The target was a putative transcriptional regulator from Oxalobacteraceae.

Target sequence: MKPMKFGIATVAEQRARSLAIAAGARQRMPGEPDVWFPSISALASVLSDENMALLRCIREAKPESMKELARLAGKQESNVSRSLHTMQEYGLVRLVKTGRTVKPEVAVSEVTLSLPC

Starting nanobody (both chains numbered sequentially): QVQLQESGGGLVQAGGSLRLSCATSTHLSSLLLVAWFRQAPGKEREFVAVLLLSSGSTDYANSVKNRFTISRDNAKNTVYLQMNSLKPEDTAVYYCAAIRKLRYGAFLPGGFNWGQGTQVTVSS

Co-folded model of the target and the binder:
């Protein structure tokens, strides 16, 4: 498991940074965020209370499937699956296929936020 | 992964036009942006143009403004670079690159998927 850092920057700022890095005009500096969100609202949609509770449940109970996680969380499996696939896109969760089932695993040791004030 | 294939490069005289194509392996709706870069021999890769696929917004390097136009055809999953009034200094390998859309609009640094490039040569 690895630590992860999130940050906030407008879409225009992130676009400019990504294009500059791609053109070789800018280097990615050590300690910069791994993921940049356009707003606090967007970040909170990924790091919601619901998703943080799912991560805690996965870490503590180590469910063997999405169905078991959904049962433990008291949620529909389809909603849990959607949340987990979003979190996998951001590197928070790894989804491991075990036969016909998918086992969720926490992929990060901690998340830190770099928020502009 | 998004696979990108450039085509339409070639040799053209100064003042001429070419249209480059960037065919994508996915629907354009799954992409956040598509950009064109170019690299001339002995020089660093430079930005040429970008298209934001959700809004349709575009931006261009100053050296190509009013001469180049980026556009798209959603039905063909293709982004175009129309290059008019070409100059010898436009000679380069042209690359298309795309960033995949993530839920909630975040960016991953270094998240471009790259094409293999197409040569454009502008003779005087």
């Amino acid at each position: 498991m690895k630590p992860m850092k999130f940050g906030i920057a407008t879409v225009a700022e992130q676009r400019a940074r990504s294009l500059a890095i791609a053109a070789g005009a800018r280097q990615r500096m050590p300690g910069e965020p791994d993921v940049w969100f356009p707003s606090i609202s967007a970040l909170a949609s990924v790091l919601s209370d619901e998703n943080m509770a799912l991560l805690r449940c996965i870490r503590e109970a180590k469910p063997e499937s999405m169905k078991e996680l959904a049962r433990l969380a008291g949620k529909q499996e389809s909603n849990v699956s959607r949340s987990l696939h979003t979190m996998q896109e951001y590197g928070l969760v790894r989804l491991v296929k075990t036969g016909r089932t998918v086992k969720p695993e926490v992929a990060v040791s901690e998340v830190t936020l770099s928020l502009p004030c | 992964q998004v696979q990108l294939q450039e085509s339409g490069g070639g040799l053209v005289q100064a003042g001429g036009s070419l249209r480059l194509s960037c065919a994508t392996s996915t629907h354009l709706s799954s992409l956040l942006l598509v950009a064109w870069f170019r690299q001339a021999p002995g020089k660093e890769r430079e930005f040429v143009a970008v298209l934001l696929l959700s809004s349709g917004s575009t931006d261009y390097a100053n050296s190509v403004k009013n001469r180049f136009t980026i556009s798209r055809d959603n039905a063909k999953n293709t982004v175009y670079l129309q290059m008019n009034s070409l100059k010898p200094e436009d000679t380069a390998v042209y690359y298309c690159a795309a960033i995949r859309k993530l839920r909630y609009g975040a960016f991953l640094p270094g998240g471009f998927n790259w094409g293999q490039g197409t040569q454009v040569t502008v003779s005087s």

All structures and binding effects here were computed, and confirming them would take experiments.

When the first trial changed leucine 102 to phenylalanine, phenylalanine 107 to leucine and proline 109 to glycine, all in CDR3, binding was predicted to weaken, so the starting design remained the parent. The original residues had rested against the target's Glu89 and Tyr90 (Leu102), Val11, Gln14 and Arg15 (Phe107), and Arg28, Asp34 and Trp36 (Pro109). The variant could not be placed reliably, leaving the cause open.

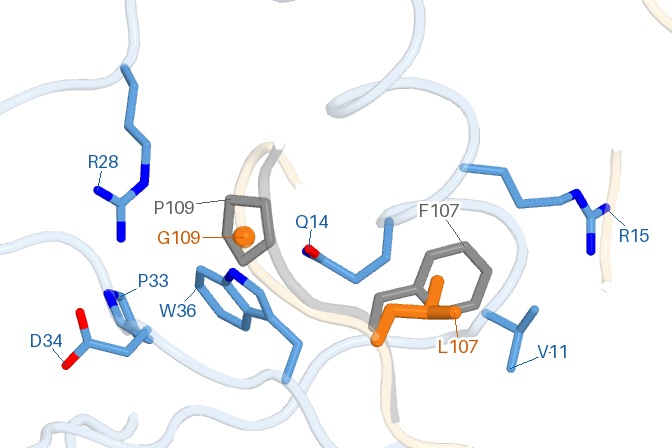
Phenylalanine 107 to leucine and proline 109 to glycine near the target's Gln14, Arg28 and Trp36, with old side chains gray, new ones orange and target residues blue. Throughout, dashed lines are the polar contacts of just the one model drawn; the text follows the consensus of the predictions, so the two can differ.

Trial 2 set leucine 33 to alanine (CDR1), arginine 100 to aspartate and glycine 105 to glutamate (both CDR3) against the parent, and predicted binding was far inferior. No dependable pose emerged. Arg100 had formed a salt bridge with the target's Glu89, which the two new acids may have repelled, and Leu33 had touched its Arg15.

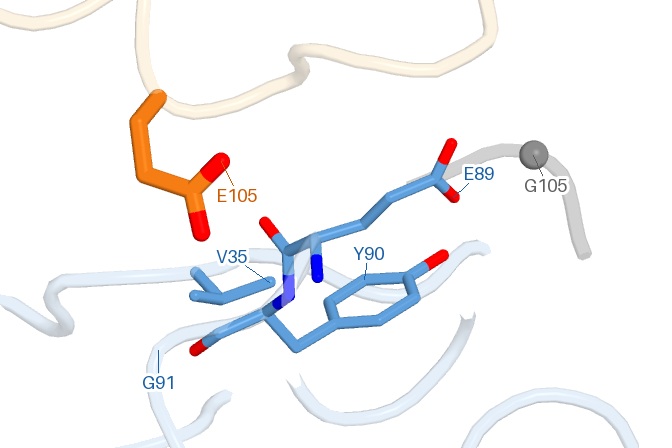
Glycine 105 to glutamate, laid onto the parent's pose, near the target's Glu89 and Tyr90.

For trial 3, with leucine 102 to threonine, arginine 103 to proline and tyrosine 104 to glycine in CDR3, computed affinity held about steady, and the parent stayed. Gly104 only grazed the target's Ala42, Ser45 and Val46, where tyrosine had nestled. Possibly in compensation, Thr102 hydrogen bonded to the target's Tyr90, and Pro103 removed a positive charge near its Arg82.

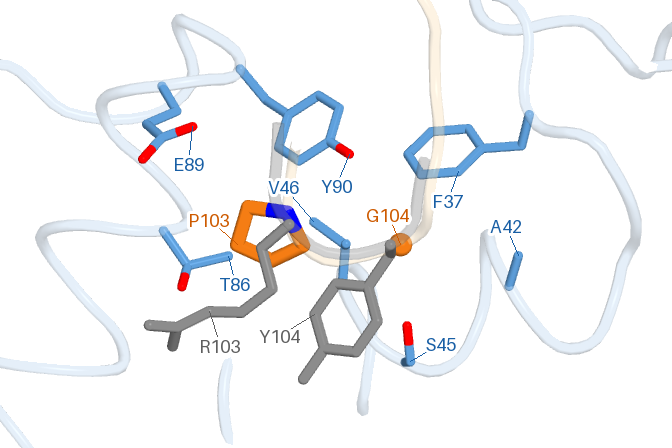
Tyrosine 104 to glycine and arginine 103 to proline beside the target's Ala42, Val46, Thr86 and Tyr90.

When trial 4 applied leucine 52 to histidine (CDR2), leucine 108 to arginine and proline 109 to serine (both CDR3), binding was expected to strengthen, and this became the parent. His52 added a hydrogen bond to its contact with the target's Arg15. Arg108 traded the target's Val35 for a bond to the Glu89 backbone. Ser109 bonded to the target's Arg17 and Arg28 and paired backbones with Asp34, which proline, lacking an amide hydrogen, had not done. Polar partners seemed to suit these charged surroundings, though no single change could be credited.

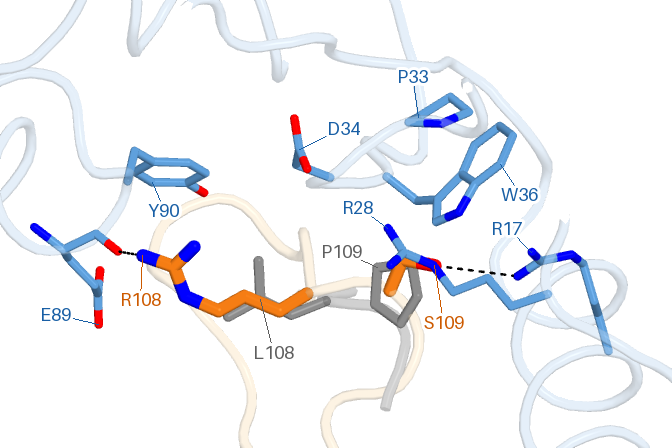
Proline 109 to serine and leucine 108 to arginine with the target's Arg17, Arg28, Asp34 and Glu89.

Trial 5 combined leucine 32 to phenylalanine (CDR1) with alanine 106 to serine and arginine 108 to glutamate (CDR3), and modelled binding proved far inferior to the parent's. The binder's placement was uncertain. Leu32 had touched the target's Arg15, and Ala106 its Phe37 and Tyr90. Glutamate could not donate Arg108's hydrogen bond to the target's Glu89 backbone, which was one plausible cost.

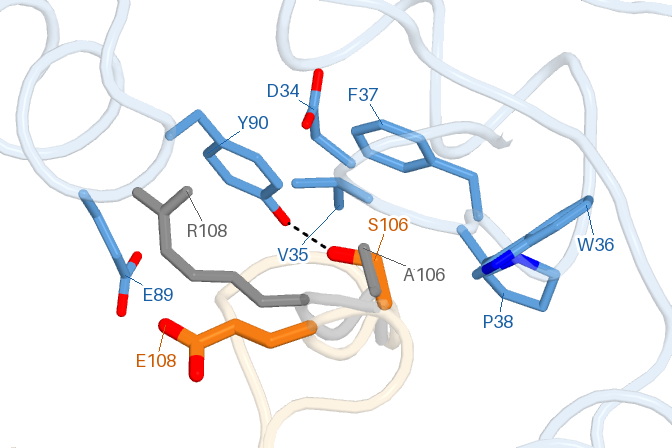
Alanine 106 to serine and arginine 108 to glutamate near the target's Phe37, Glu89 and Tyr90.

For trial 6, with tyrosine 104 to tryptophan, phenylalanine 107 to methionine and phenylalanine 112 to tyrosine in CDR3, predicted affinity declined sharply. The old rings had lain against the target's Ala42, Ser45 and Val46 (Tyr104), Gln14 and Trp36 (Phe107), and Ser18, Leu19 and Ala22 (Phe112). The larger replacements at 104 and 112 may have been crowded, but there was no trustworthy pose to check.

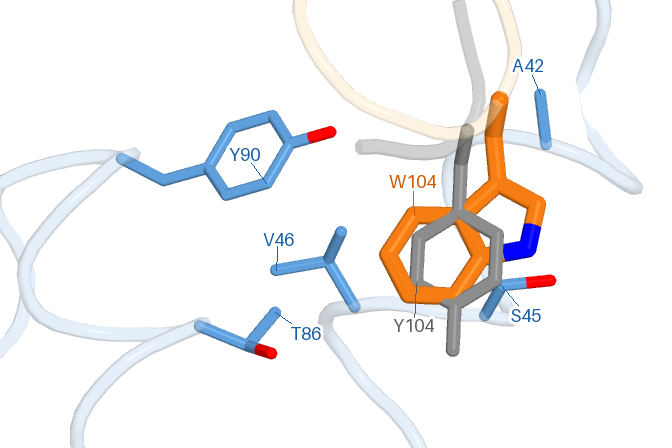
Tyrosine 104 to tryptophan by the target's Ala42, Ser45 and Val46.

With serine 55 to aspartate (CDR2), tyrosine 104 to phenylalanine and phenylalanine 107 to threonine (both CDR3), trial 7 was predicted to bind more strongly and became the parent. Ser55 had lacked a steady partner, whereas Asp55 formed a salt bridge with the target's Arg15. Phe104 kept tyrosine's contacts without the hydroxyl. Thr107 hydrogen bonded to the target's Gln14 and preserved the backbone pairing with Trp36.

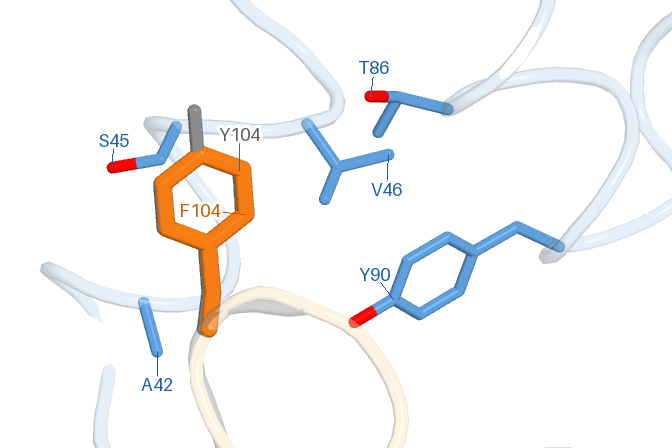
Tyrosine 104 to phenylalanine against the target's Ala42, Ser45 and Val46.

Trial 8 tested phenylalanine 112 to valine alone, and its computed binding was superior, making it the next parent. Of the target's Ser18, Leu19 and Ala22, valine retained only Ala22, but the binder's Ile99 now reached Ser18 and its Leu32 reached Gln14. The smaller side chain perhaps let its neighbours settle against this helix.

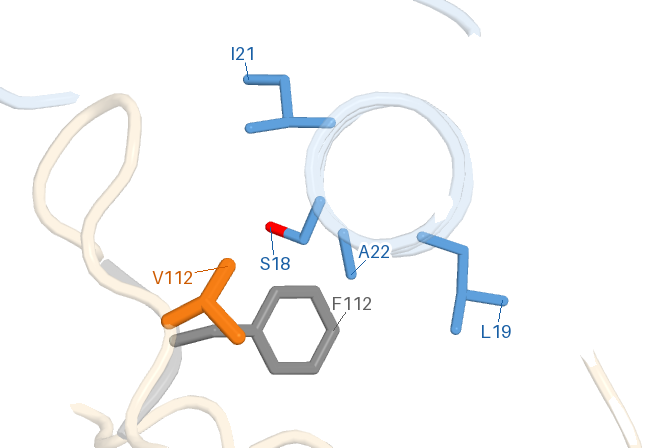
Phenylalanine 112 to valine beside the target's Ser18, Leu19 and Ala22.

For trial 9, with leucine 102 to valine, alanine 106 to glycine and glycine 110 to alanine in CDR3, expected affinity fell steeply. Val102 kept leucine's partners, and Ala110 lost a faint contact with the target's Ile21. Gly106 made a backbone hydrogen bond to the target's Tyr90 but had no methyl to tuck against that ring and Phe37. Farther away, the binder's Asp55 lost its salt bridge and Leu32 its contacts, suggesting that the fit had shifted.

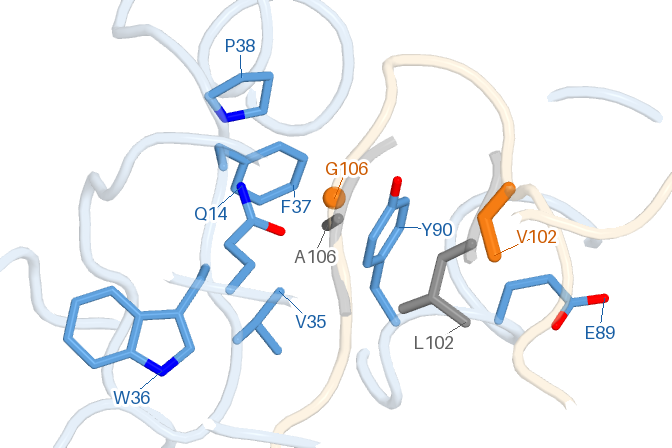
Alanine 106 to glycine and leucine 102 to valine near the target's Phe37, Glu89 and Tyr90.

When trial 10 applied isoleucine 99 to valine, arginine 100 to tyrosine and arginine 103 to proline in CDR3, modelled binding strengthened, and all three were carried forward. Val99 drew back from the target's Ser18, and Tyr100 replaced the salt bridge to its Glu89 with a hydrogen bond. Pro103 gave up bonds to the target's Thr86 and Glu89 but rested against both and kept its backbone bond to Tyr90. Removing the positive charge near the target's Arg82 may have helped, although that change was never isolated.

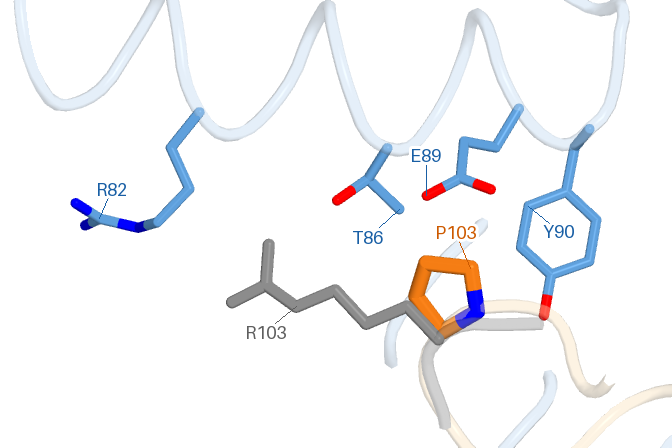
Arginine 103 to proline with the target's Arg82, Thr86, Glu89 and Tyr90.

Trial 11 returned threonine 107 to phenylalanine, and predicted binding was far inferior to the parent's. The ring leaned on the target's Gln14 and Trp36, and the backbone pairing survived, but the hydrogen bonds to Gln14 vanished, as did the binder's Leu32 contact with it. This lone change suggested that Gln14 was better served by a small hydroxyl side chain than by bulk.

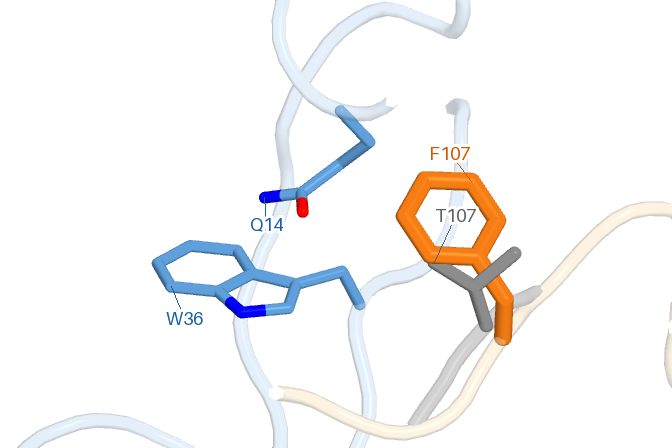
Threonine 107 to phenylalanine by the target's Gln14 and Trp36.

For trial 12, with aspartate 55 to asparagine (CDR2), leucine 102 to phenylalanine and glycine 105 to phenylalanine (both CDR3), computed affinity declined greatly. Neutral Asn55 could not keep the salt bridge to the target's Arg15. Phe102 merely matched leucine's partners, and Phe105 found no steady ones. The binder's Arg108 and Ser109 also lost bonds to the target's Glu89 and Arg28, respectively.

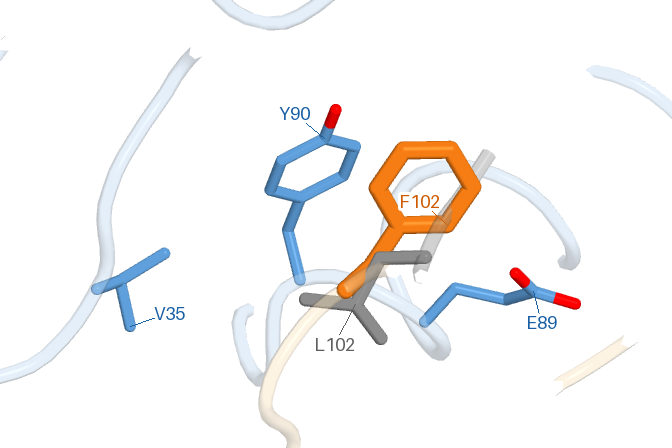
Leucine 102 to phenylalanine near the target's Val35, Glu89 and Tyr90.

When trial 13 changed only leucine 102 to proline, binding was predicted to weaken greatly. Proline still met the target's Tyr90 but no longer its Glu89. The binder's Pro103 slipped off the target's Thr86, and Ser109 switched its bond from Arg28 to Trp36. Two consecutive prolines may have constrained the loop unfavourably.

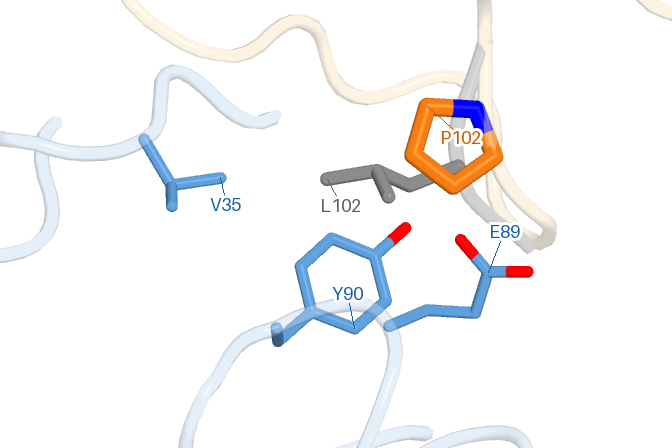
Leucine 102 to proline beside the target's Glu89 and Tyr90.

Trial 14 set leucine 33 to alanine (CDR1), proline 103 to arginine and threonine 107 to tyrosine (both CDR3) against the parent, and expected binding was far inferior. Ala33 fell short of the target's Leu19, while Arg103 regained its bond to Thr86. Tyr107 bonded to the target's backbone at Val11, Gln14 and Arg15. Those gains apparently could not offset the losses, which included the binder's Asp55 salt bridge and its Tyr100 bond to the target's Glu89.

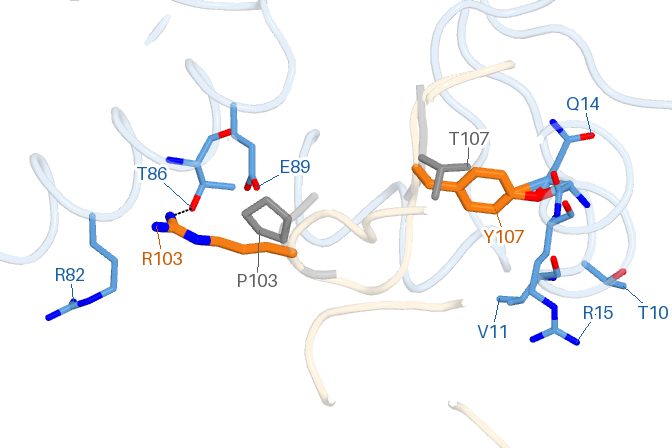
Threonine 107 to tyrosine and proline 103 to arginine with the target's Val11, Gln14, Arg15 and Thr86.

For trial 15, with leucine 33 to glutamine (CDR1), valine 50 to methionine (CDR2) and valine 112 to alanine (CDR3), modelled affinity dropped sharply. Gln33 bonded to the target's Arg15 backbone but left Leu19, which Met50 touched as valine had. Ala112 lost hold of the target's Ala22. Thinner hydrophobic cover on this helix was a possible cause.

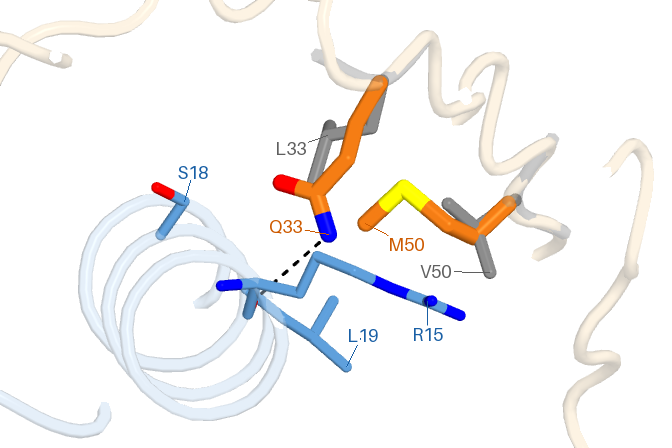
Leucine 33 to glutamine and valine 50 to methionine by the target's Arg15 and Leu19.

When trial 16 reverted tyrosine 100 to arginine, arginine 108 to leucine and valine 112 to phenylalanine, binding was expected to weaken. Arg100 recovered its salt bridge to the target's Glu89, and Phe112 its contacts with Ser18 and Leu19. However, Leu108 only brushed the target's Asp34 and Val35 and could not bond to the Glu89 backbone. The result agreed with the preference for valine in trial 8, without separating the three changes.

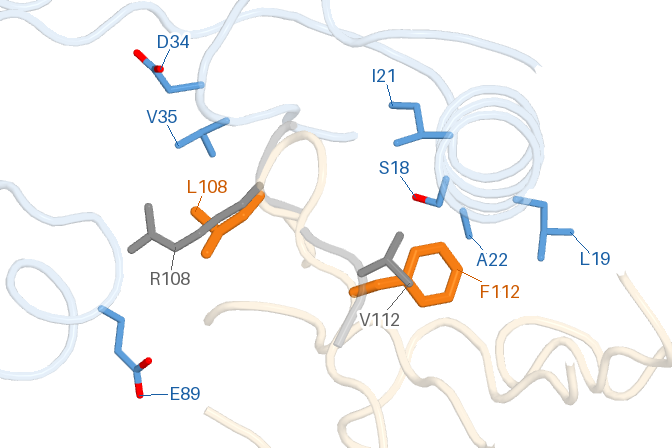
Valine 112 to phenylalanine and arginine 108 to leucine near the target's Leu19, Ala22, Val35 and Glu89.

Trial 17 compared serine 109 to threonine with the parent, and predicted binding was essentially indistinguishable, so serine stayed. Threonine kept the bonds to the target's Pro33 and Asp34 backbone and exchanged one to Arg28 for one to Trp36. Either small hydroxyl side chain seemed to serve.

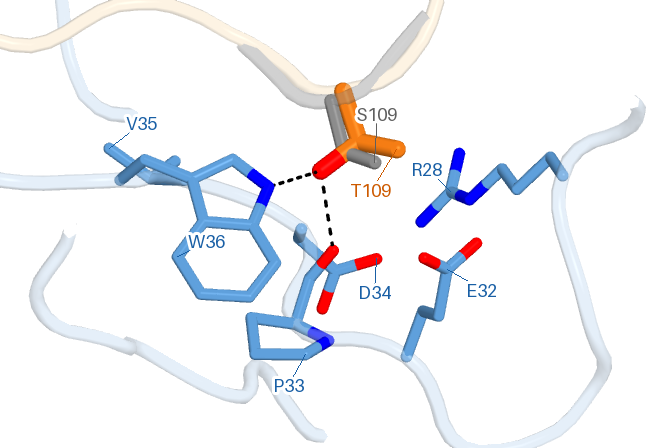
Serine 109 to threonine among the target's Arg28, Pro33, Asp34 and Trp36.

The best design overall came from trial 10 and carried the changes from trials 4, 7, 8 and 10. It had a confidently modelled interface and was predicted to bind far better than the start.

Final sequence: QVQLQESGGGLVQAGGSLRLSCATSTHLSSLLLVAWFRQAPGKEREFVAVLHLSDGSTDYANSVKNRFTISRDNAKNTVYLQMNSLKPEDTAVYYCAAVYKLPFGATRSGGVNWGQGTQVTVSS

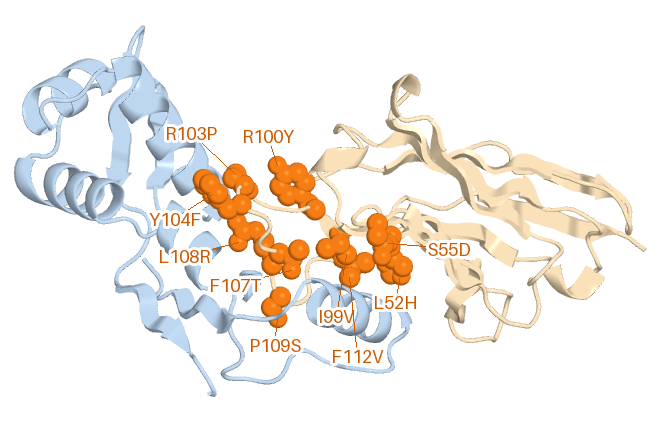
The whole final complex, with the target pale blue, the binder pale orange and side chains that differ from the start as orange spheres.

The predictions favoured polar partners for the target's Arg15, supplied by the binder's His52, Ser54 and Asp55, with hydrophobic cover beside them. The binder's Leu33 and Val50 met the target's Leu19, while Val112 and the framework's Phe37 and Trp114 met its Ala22. In CDR3, they favoured threonine at 107 for the target's Gln14 and serine or threonine at 109, both positions also pairing with the target's backbone, at Trp36 and Asp34.

Around the target's Thr86, Glu89 and Tyr90, the preferred binder had hydrogen bond donors at 100 and 108 and nonpolar Leu102, Pro103 and Ala106, with Phe104 on the neighbouring helix. Most of those choices were supported only in combination. The clearest things to avoid, each tested alone, were phenylalanine at 107 or 112 and proline at 102 beside Pro103. More tentatively, the predictions disfavoured acids near the target's Glu89, losing the charge of the binder's Asp55, and shrinking its Leu33, Ala106 or Val112.